Mutating a minibinder against hydrogenase maturation factor HypA 2

The target is hydrogenase maturation factor HypA 2 from Bradyrhizobium diazoefficiens.

Target sequence: MHEMALCEGIIGIVEEEARKRAFAKVNVVCLEIGALSHVAPEALQFCFEAVAARTIAQGAKLEIVETPGTAWCMACSKSVEIKQRYEPCPSCGGYQLQVTGGEEMRVRELEVD

Starting binder sequence: QLVIDEKGKKRFIFSEEERERIRKIGEKYGGRGYAFDDEDFERALDKIYELKVVYGFDEKFIKKLEEKAEKFWKAFQ

A model of the two together, with the target as the first chain:
């Protein structure tokens, strides 16, 4: 897992947009993180604090919104919520699941001055 | 796209292209393995050293970061 590299990449994009748009400051960075991703939120918060320290996002809050893991159960012919990859369908206990959501990390928005 | 939210705060909404770049970063670096591994620890220490030596950040701030880095590294080992 590479929380430091994640934060460096995120801050790089934030700084790019801040430069293009001439933002005076970034106060909040809001991320969407899928429940099926392997991100440790507490570690990411620390990495963000360190990486953002000399940037326009210094002292900014990292808001993390978790999106649910979802899968299509072929046996049940319906969408179910899962908390981990490879767990059984919560309705039937089968393993015929195709993940449909909750795998991604996205930047939703920034709060800026 | 810059908008004002219901609380009067400025919000910048990323383009789909920018969102896709972040998704790819997450796909590349958000993979398997234990959180805050040895590589993360080394990169964190390098960043903290840079903040201290190159940019002269406050000693209390630097000490806080160093302590957090060690805490997470020990916790996830």
């Amino acid at each position: 897992m590479h929380e430091m590299a994640l934060c460096e990449g995120i801050i790089g994009i934030v700084e790019e947009e801040a430069r293009k748009r001439a933002f005076a400051k970034v106060n909040v960075v809001c991320l969407e993180i899928g429940a099926l991703s392997h991100v440790a939120p507490e570690a990411l918060q620390f990495c963000f604090e360190a990486v953002a320290a000399r940037t326009i996002a210094q002292g900014a809050k990292l808001e993390i919104v978790e999106t649910p893991g979802t899968a299509w159960c072929m046996a049940c012919s319906k969408s179910v919520e899962i908390k981990q990859r490879y767990e059984p369908c919560p309705s039937c206990g089968g393993y015929q699941l195709q993940v449909t959501g909750g795998e991604e990390m996205r930047v939703r928005e920034l709060e800026v001055d | 796209q810059l908008v004002i939210d219901e609380k009067g705060k400025k919000r910048f909404i990323f383009s789909e292209e920018e969102r896709e770049r972040i998704r790819k970063i997450g796909e590349k670096y958000g993979g398997r393995g234990y959180a805050f591994d040895d590589e993360d620890f080394e990169r964190a220490l390098d960043k903290i050293y840079e903040l201290k030596v190159v940019y002269g950040f406050d000693e209390k701030f630097i000490k806080k970061l160093e302590e957090k880095a060690e805490k997470f590294w020990k916790a996830f080992q």

Every structure and binding outcome described here is a computed prediction, not a measurement.

Carrying the binder mutations Gly26→Ala and Lys64→Tyr, the modelled complex appears less stable than that of the parent, meaning the best design so far. In helix 1, Ala26 packs against target Met105, which glycine only grazes. In helix 3, Tyr64 replaces a salt bridge to target Glu49 with a hydrogen bond and packing. Neither mutation can be blamed alone, and the starting design remains the parent.

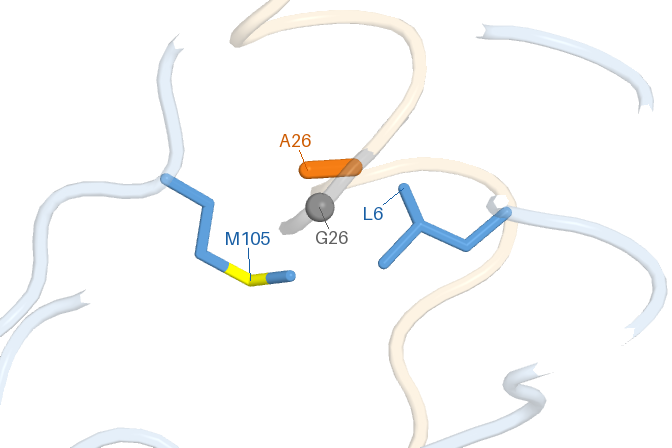
Gly26→Ala near target Leu6 and Met105, with the old side chain gray, the new one orange and target residues blue. Throughout, dashed lines are the polar contacts of just the one model drawn; only those that persist from model to model count as bonds in the text.

Variant Ile22→Leu with Phe76→Tyr is predicted to enhance affinity. In helix 1, Leu22 keeps isoleucine's contacts with target Ile13, Arg106 and Val107 and adds Leu6, Ile10 and Met105. Tyr76 rests on target Ala40 as phenylalanine does. Leucine branches farther from the backbone and may fit this largely hydrophobic patch better, although its effect is not isolated. Both mutations are carried forward.

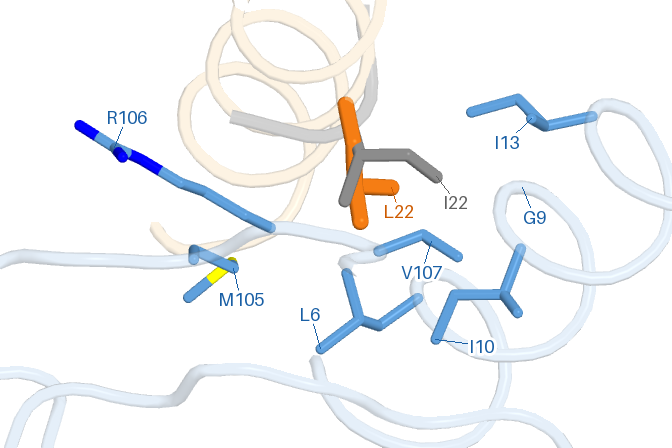
Ile22→Leu among target Leu6, Ile10, Ile13, Met105 and Val107.

The Arg43→Asn, Phe57→Glu variant seems, in the model, to bind far less strongly than the parent. In helix 2, Asn43 still touches target Met4 but loses Ala5 and the salt bridge to Glu8. Glu57, in a loop, gives up the ring's packing against target Ala53 and Arg54. Either loss could contribute, and both mutations are dropped.

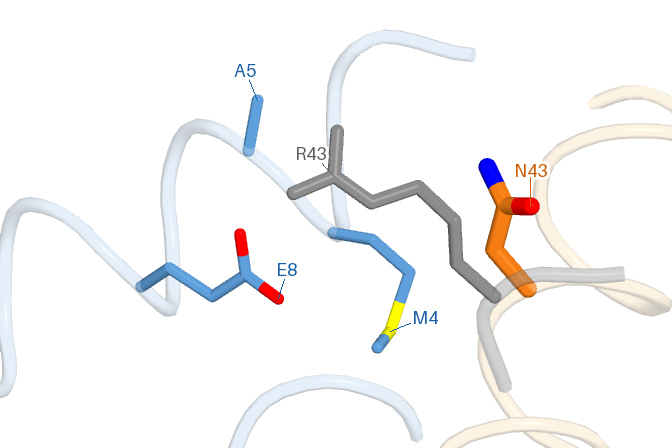
Arg43→Asn beside target Met4, Ala5 and Glu8.

Carrying Asp37→Trp, the predicted complex appears far less stable than the parent's. Neither residue makes a lasting target contact, but the neighboring binder residue Phe36 loses its packing against target Phe46 and Cys47 and its backbone hydrogen bond to Glu3. The bulky indole may disturb the loop that positions Phe36, so Asp37 stays.

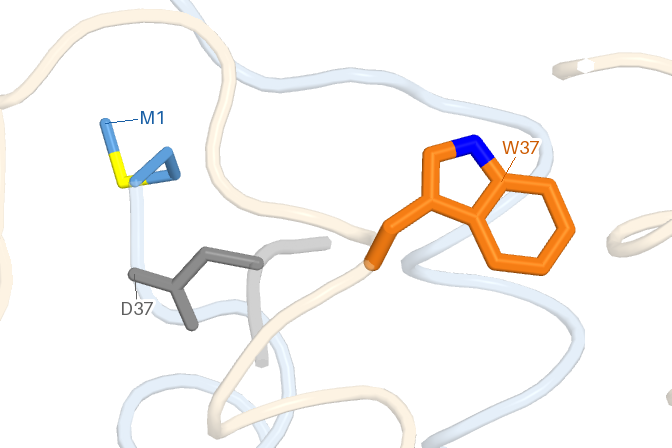
Asp37→Trp shown with target Met1.

Variant Arg11→Tyr with Ile13→Tyr is computed to preserve affinity. In strand 2, Tyr11 exchanges salt bridges to target Glu109 and Glu111 for a hydrogen bond and packing with Glu111. Tyr13 lies against target Glu109, which isoleucine hardly reaches. Gains and losses may cancel, and the parent is retained.

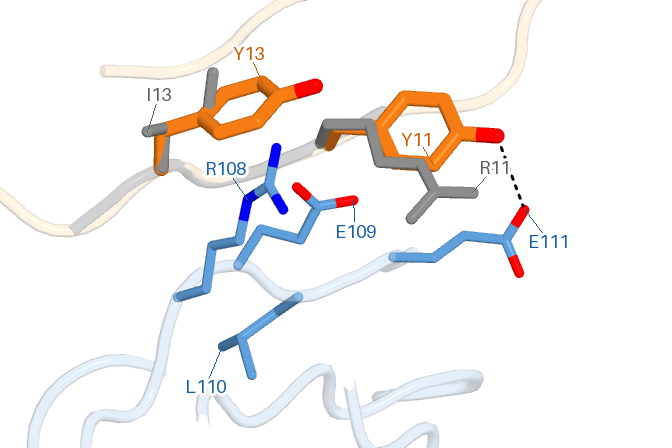
Arg11→Tyr and Ile13→Tyr alongside target Arg108 through Glu111.

The Arg32→Trp, Leu65→Thr variant is expected to bind less strongly than the parent. Loop residue 32 goes from brushing target Met1 to packing against Ala5, Leu6 and Met105, while binder Leu22 loses target Arg106 and Val107. In helix 3, Thr65 hydrogen-bonds to target Glu49 but forfeits leucine's packing with Phe46, Glu49 and Ala50. The new contacts apparently do not repay those lost, and the pair is discarded.

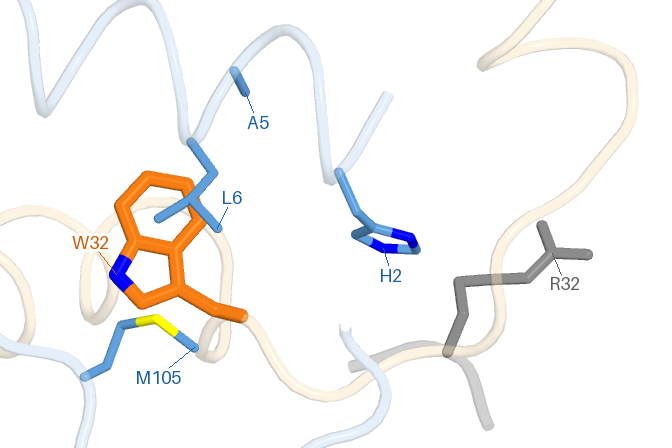
Arg32→Trp near target Ala5, Leu6 and Met105, with the old binder laid onto the new pose.

With Arg19→Asn, the modelled complex appears more stable than the parent's. Arginine at this helix 1 position puts a positive charge beside target Arg106. Asparagine still touches Arg106, trades packing with target Arg108 for Val107, and hydrogen-bonds to the Val107 backbone. Removing a repulsion while adding a hydrogen bond plausibly explains the gain, and Asn19 joins the parent.

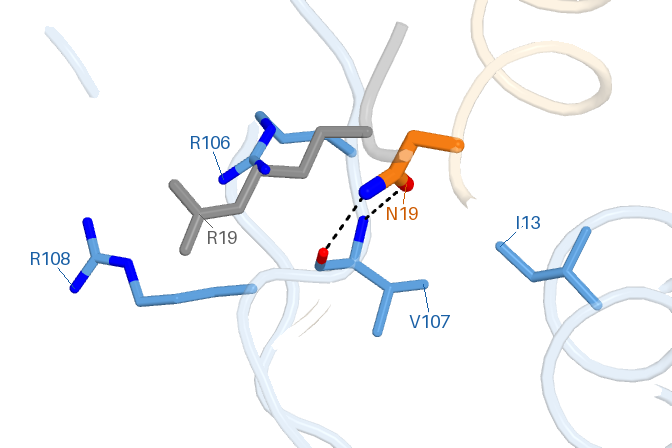
Arg19→Asn beside target Arg106, Val107 and Arg108.

Variant Phe12→Tyr with Phe36→Leu is predicted to lower affinity sharply. In strand 2, Tyr12 keeps the backbone bond to target Leu110 and adds a hydrogen bond to Arg21, but leaves Glu17. Leu36 only skims the target, whereas phenylalanine sits against target Ala43, Phe46 and Cys47 and bonds through its backbone to Glu3. Neither mutation is kept.

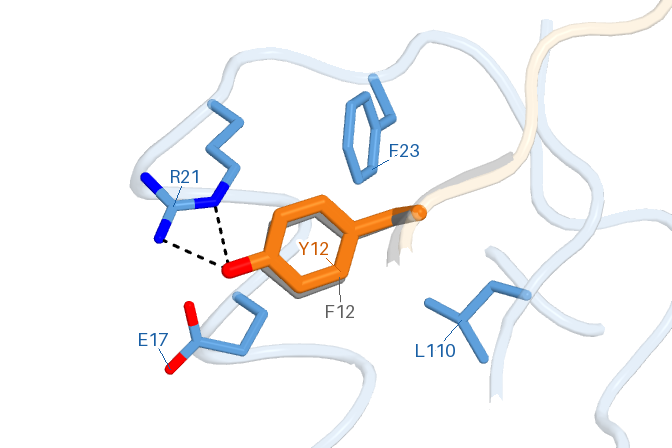
Phe12→Tyr among target Glu17, Arg21, Phe23 and Leu110.

The Phe12→Tyr, Phe57→Val variant seems, by prediction, to bind about as strongly as the parent, which stays in place. Here Tyr12 hydrogen-bonds to target Glu17, and Val57 keeps target Arg54 while losing Ala53. Because tyrosine is tolerated in this pairing, Phe36→Leu becomes the likelier cause of the preceding drop.

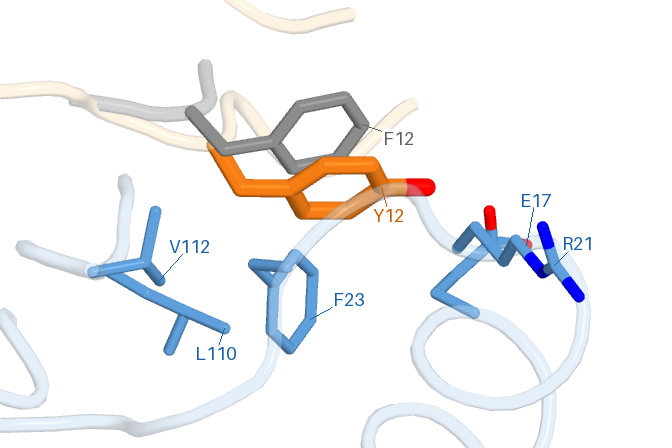
Phe12→Tyr with target Glu17, Arg21, Phe23, Leu110 and Val112.

Carrying Phe14→Leu and Tyr29→Phe, the computed complex appears less stable than the parent's. In the loop after strand 2, Leu14 retains target Ile13, Val107 and Leu110 but loses Val14, Glu17 and the backbone bonds to Arg106 and Arg108. In helix 1, Phe29 shifts from target Ala5 toward Leu6, Ser37, Val39 and Met105. The two effects cannot be separated, and both mutations are set aside.

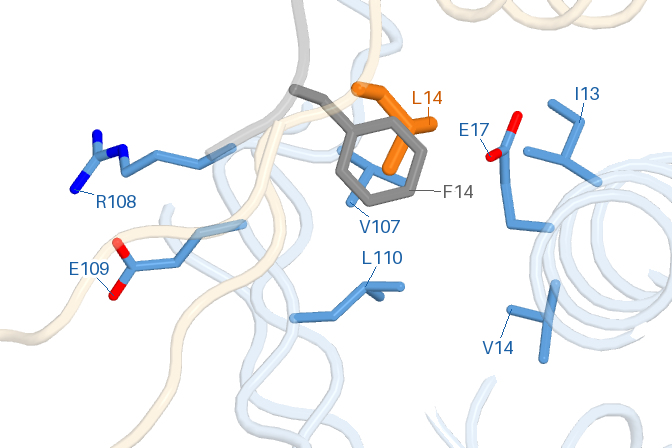
Phe14→Leu among target Ile13, Val14, Glu17, Val107, Arg108 and Leu110.

Variant Tyr34→Pro with Lys64→Tyr is predicted to enhance affinity slightly. Pro34 forms a backbone hydrogen bond with target Met1, which tyrosine scarcely contacts, perhaps because the loop settles differently. Tyr64 again swaps the salt bridge to target Glu49 for a hydrogen bond and packing, and binder Lys68 also loses its bridge to that glutamate. Both mutations enter the parent.

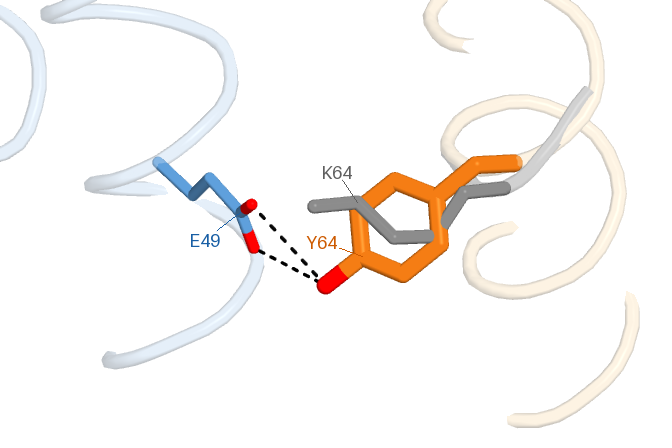
Lys64→Tyr beside target Glu49.

The Ile13→Lys, Arg43→Lys variant is expected to bind about as strongly as the parent. Lys13 largely withdraws from target Glu109, and Lys43 keeps target Met4 but loses Ala5 and the Glu8 salt bridge. That bridge therefore looks dispensable here. The parent is unchanged.

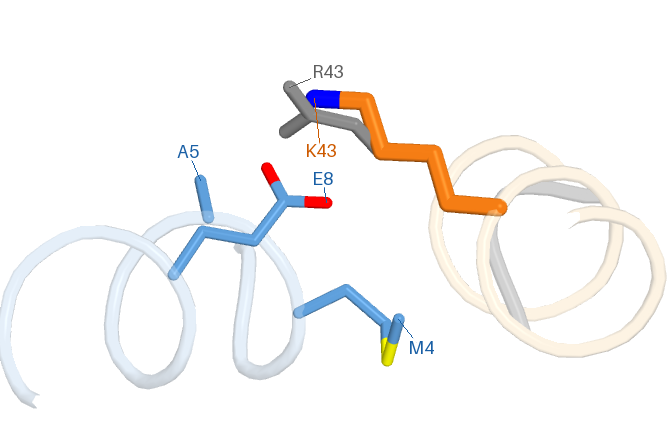
Arg43→Lys near target Met4, Ala5 and Glu8.

With Asn19→Lys and Arg43→Asn, the modelled complex appears less stable than the parent's. Lys19 returns a positive charge to the vicinity of target Arg106 and loses the hydrogen bond to Val107. Asn43 sheds the same contacts that Lys43 gives up without evident cost. This points toward position 19, though Asn43 may contribute, and neither is adopted.

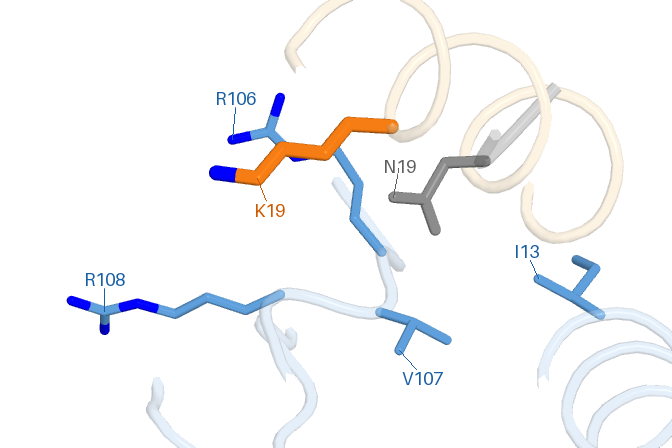
Asn19→Lys beside target Arg106, Val107 and Arg108.

Variant Lys10→Leu is computed to be affinity-preserving. This strand 2 residue loses contact with target Asp113 but keeps its packing and backbone hydrogen bond with Val112. Strand pairing relies on the main chain, which may explain the tolerance. The parent keeps lysine.

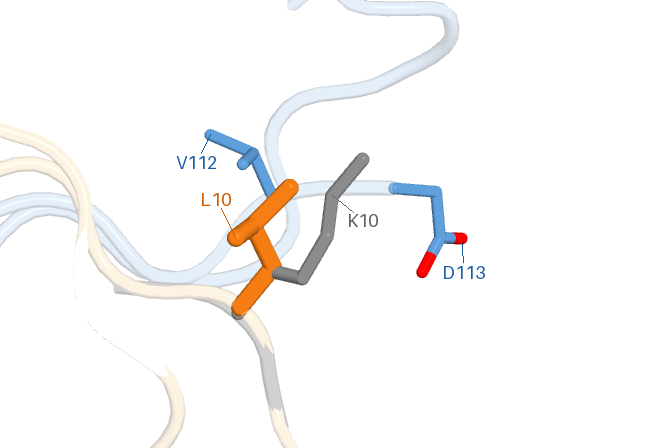
Lys10→Leu alongside target Val112 and Asp113.

Carrying Lys68→Phe, the predicted complex appears less stable than the parent's. Both side chains lean on target Phe46 from helix 3, so the local contacts do not explain the result. Some distant packing also disappears, including that of binder Asn19 with target Val107. Lys68 remains.

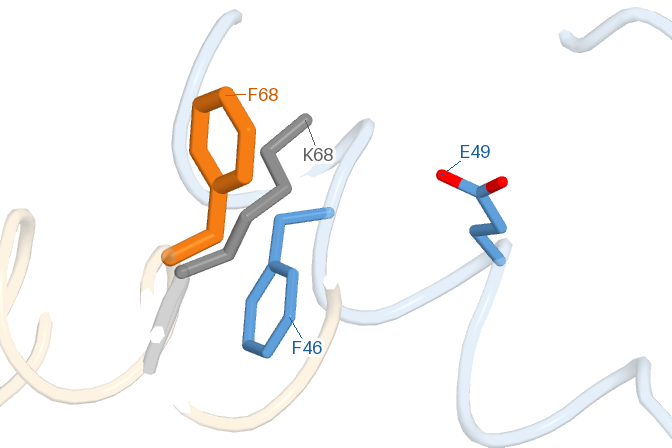
Lys68→Phe near target Phe46 and Glu49.

Variant Phe14→Gln with Leu22→Tyr is predicted to preserve affinity. Gln14 loses target Ile13, Val14 and Glu17 but holds Val107, Leu110 and the backbone bond to Arg108. Tyr22 keeps target Ile10 and Ile13 and adds Val107, while giving up Leu6, Gly9, Met105 and Arg106. The retained contacts may be the more important ones. The parent stands.

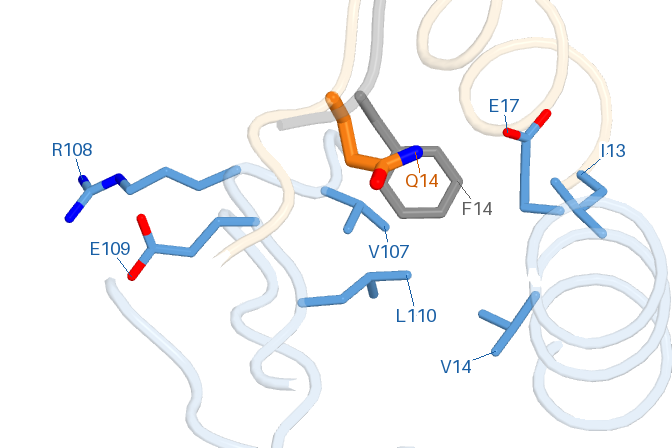
Phe14→Gln among target Ile13, Val14, Glu17, Val107, Arg108 and Leu110.

The Gly30→Leu, Phe72→Leu variant seems, in the model, to bind slightly more strongly than the parent. In the loop after helix 1, Leu30 replaces glycine's backbone hydrogen bond to target Arg85 with packing against Leu6, Ser37 and Met105. In helix 3, Leu72 preserves the ring's contacts with target Glu42, Ala43 and Phe46. Newly buried hydrophobic surface may account for the gain, but the credit belongs to the pair, and both are carried forward.

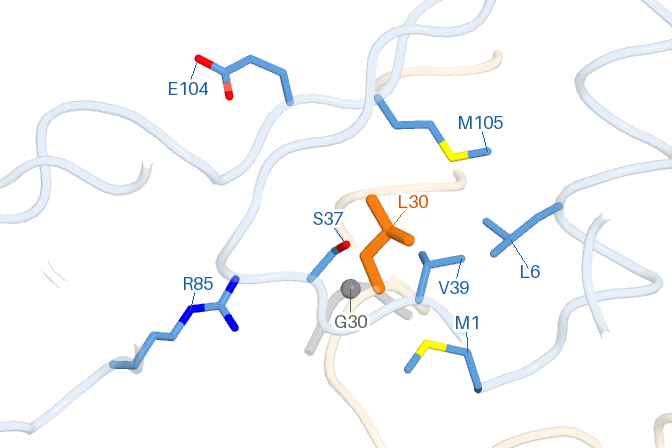
Gly30→Leu with target Leu6, Ser37, Arg85 and Met105.

With Tyr64→Lys, the computed complex appears as stable as the parent's. A salt bridge to target Glu49 returns in place of tyrosine's hydrogen bond and packing. The two arrangements look interchangeable, suggesting that the earlier loss and gain involving Tyr64 owe more to its partners, Ala26 and Pro34 respectively. Tyr64 stays.

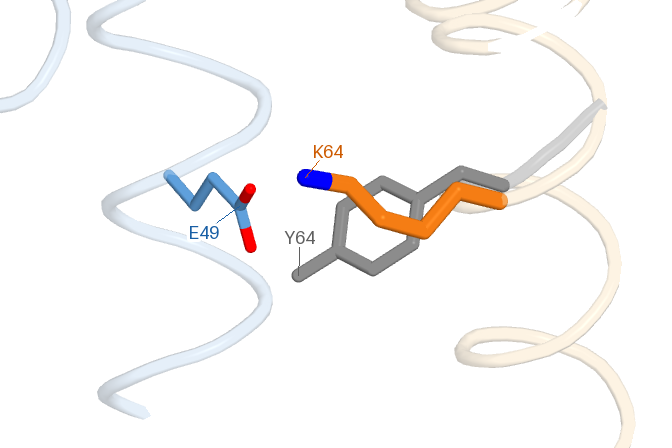
Tyr64→Lys beside target Glu49.

Variant Phe14→Ile with Pro34→Val is predicted to be affinity-preserving and does not replace the parent. Ile14 loses target Glu17 but keeps the other packing and the backbone bond to Arg108, adding one to Arg106. Val34 maintains the backbone bond to target Met1, so that bond does not require proline.

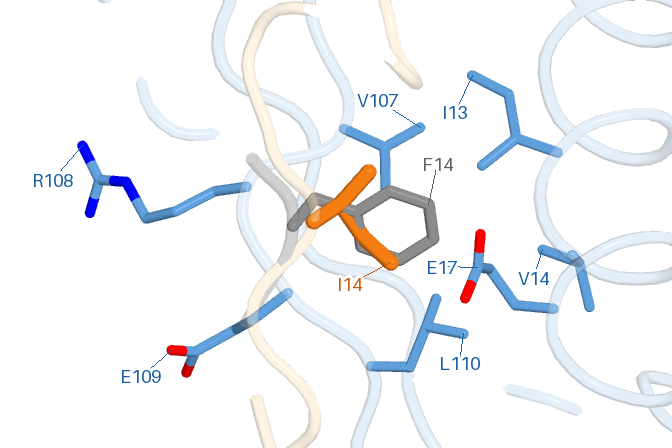
Phe14→Ile among target Ile13, Glu17, Val107, Arg108 and Leu110.

The best design overall carries Arg19→Asn, Ile22→Leu, Gly30→Leu, Tyr34→Pro, Lys64→Tyr, Phe72→Leu and Phe76→Tyr. It ranks far above the starting design in predicted binding, and its interface is modelled with confidence.

Final binder sequence: QLVIDEKGKKRFIFSEEENERLRKIGEKYLGRGPAFDDEDFERALDKIYELKVVYGFDEKFIKYLEEKAEKLWKAYQ

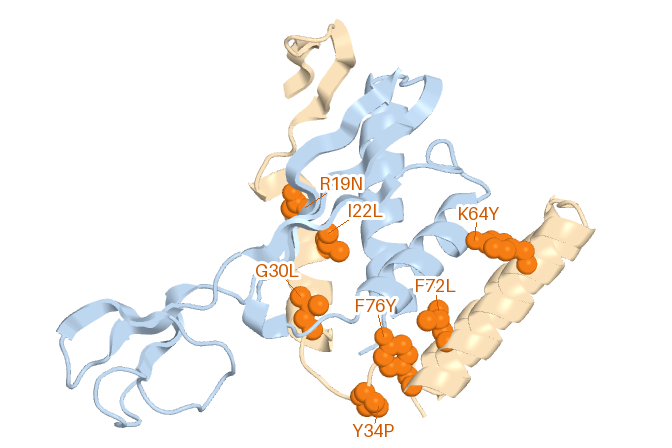
The whole final complex, with the target pale blue, the binder pale orange and side chains that differ from the start as orange spheres.

The predictions favor a binder whose positions 10, 12 and 14 pair through the backbone with target Val112, Leu110 and Arg108. Several side chains are tolerated there while that pairing holds. At binder position 19, they favor a neutral residue such as asparagine that can hydrogen-bond to the backbone of target Val107. Leucines at binder positions 22 and 30 appear to suit the hydrophobic surface around target Leu6, Ile10, Ile13 and Met105.

Around target Phe46, the predictions favor keeping the binder's aromatic Phe36 and hydrophobic residues at 65 and 72. Binder position 34 can bond to target Met1 as proline or valine, and position 64 can meet target Glu49 as lysine or tyrosine. The predictions argue against a positive charge at binder position 19, tryptophan at 37 and phenylalanine at 68. Less certainly, because the evidence comes from paired mutations, they also disfavor alanine at 26, leucine at 36, asparagine at 43, glutamate at 57 and threonine at 65.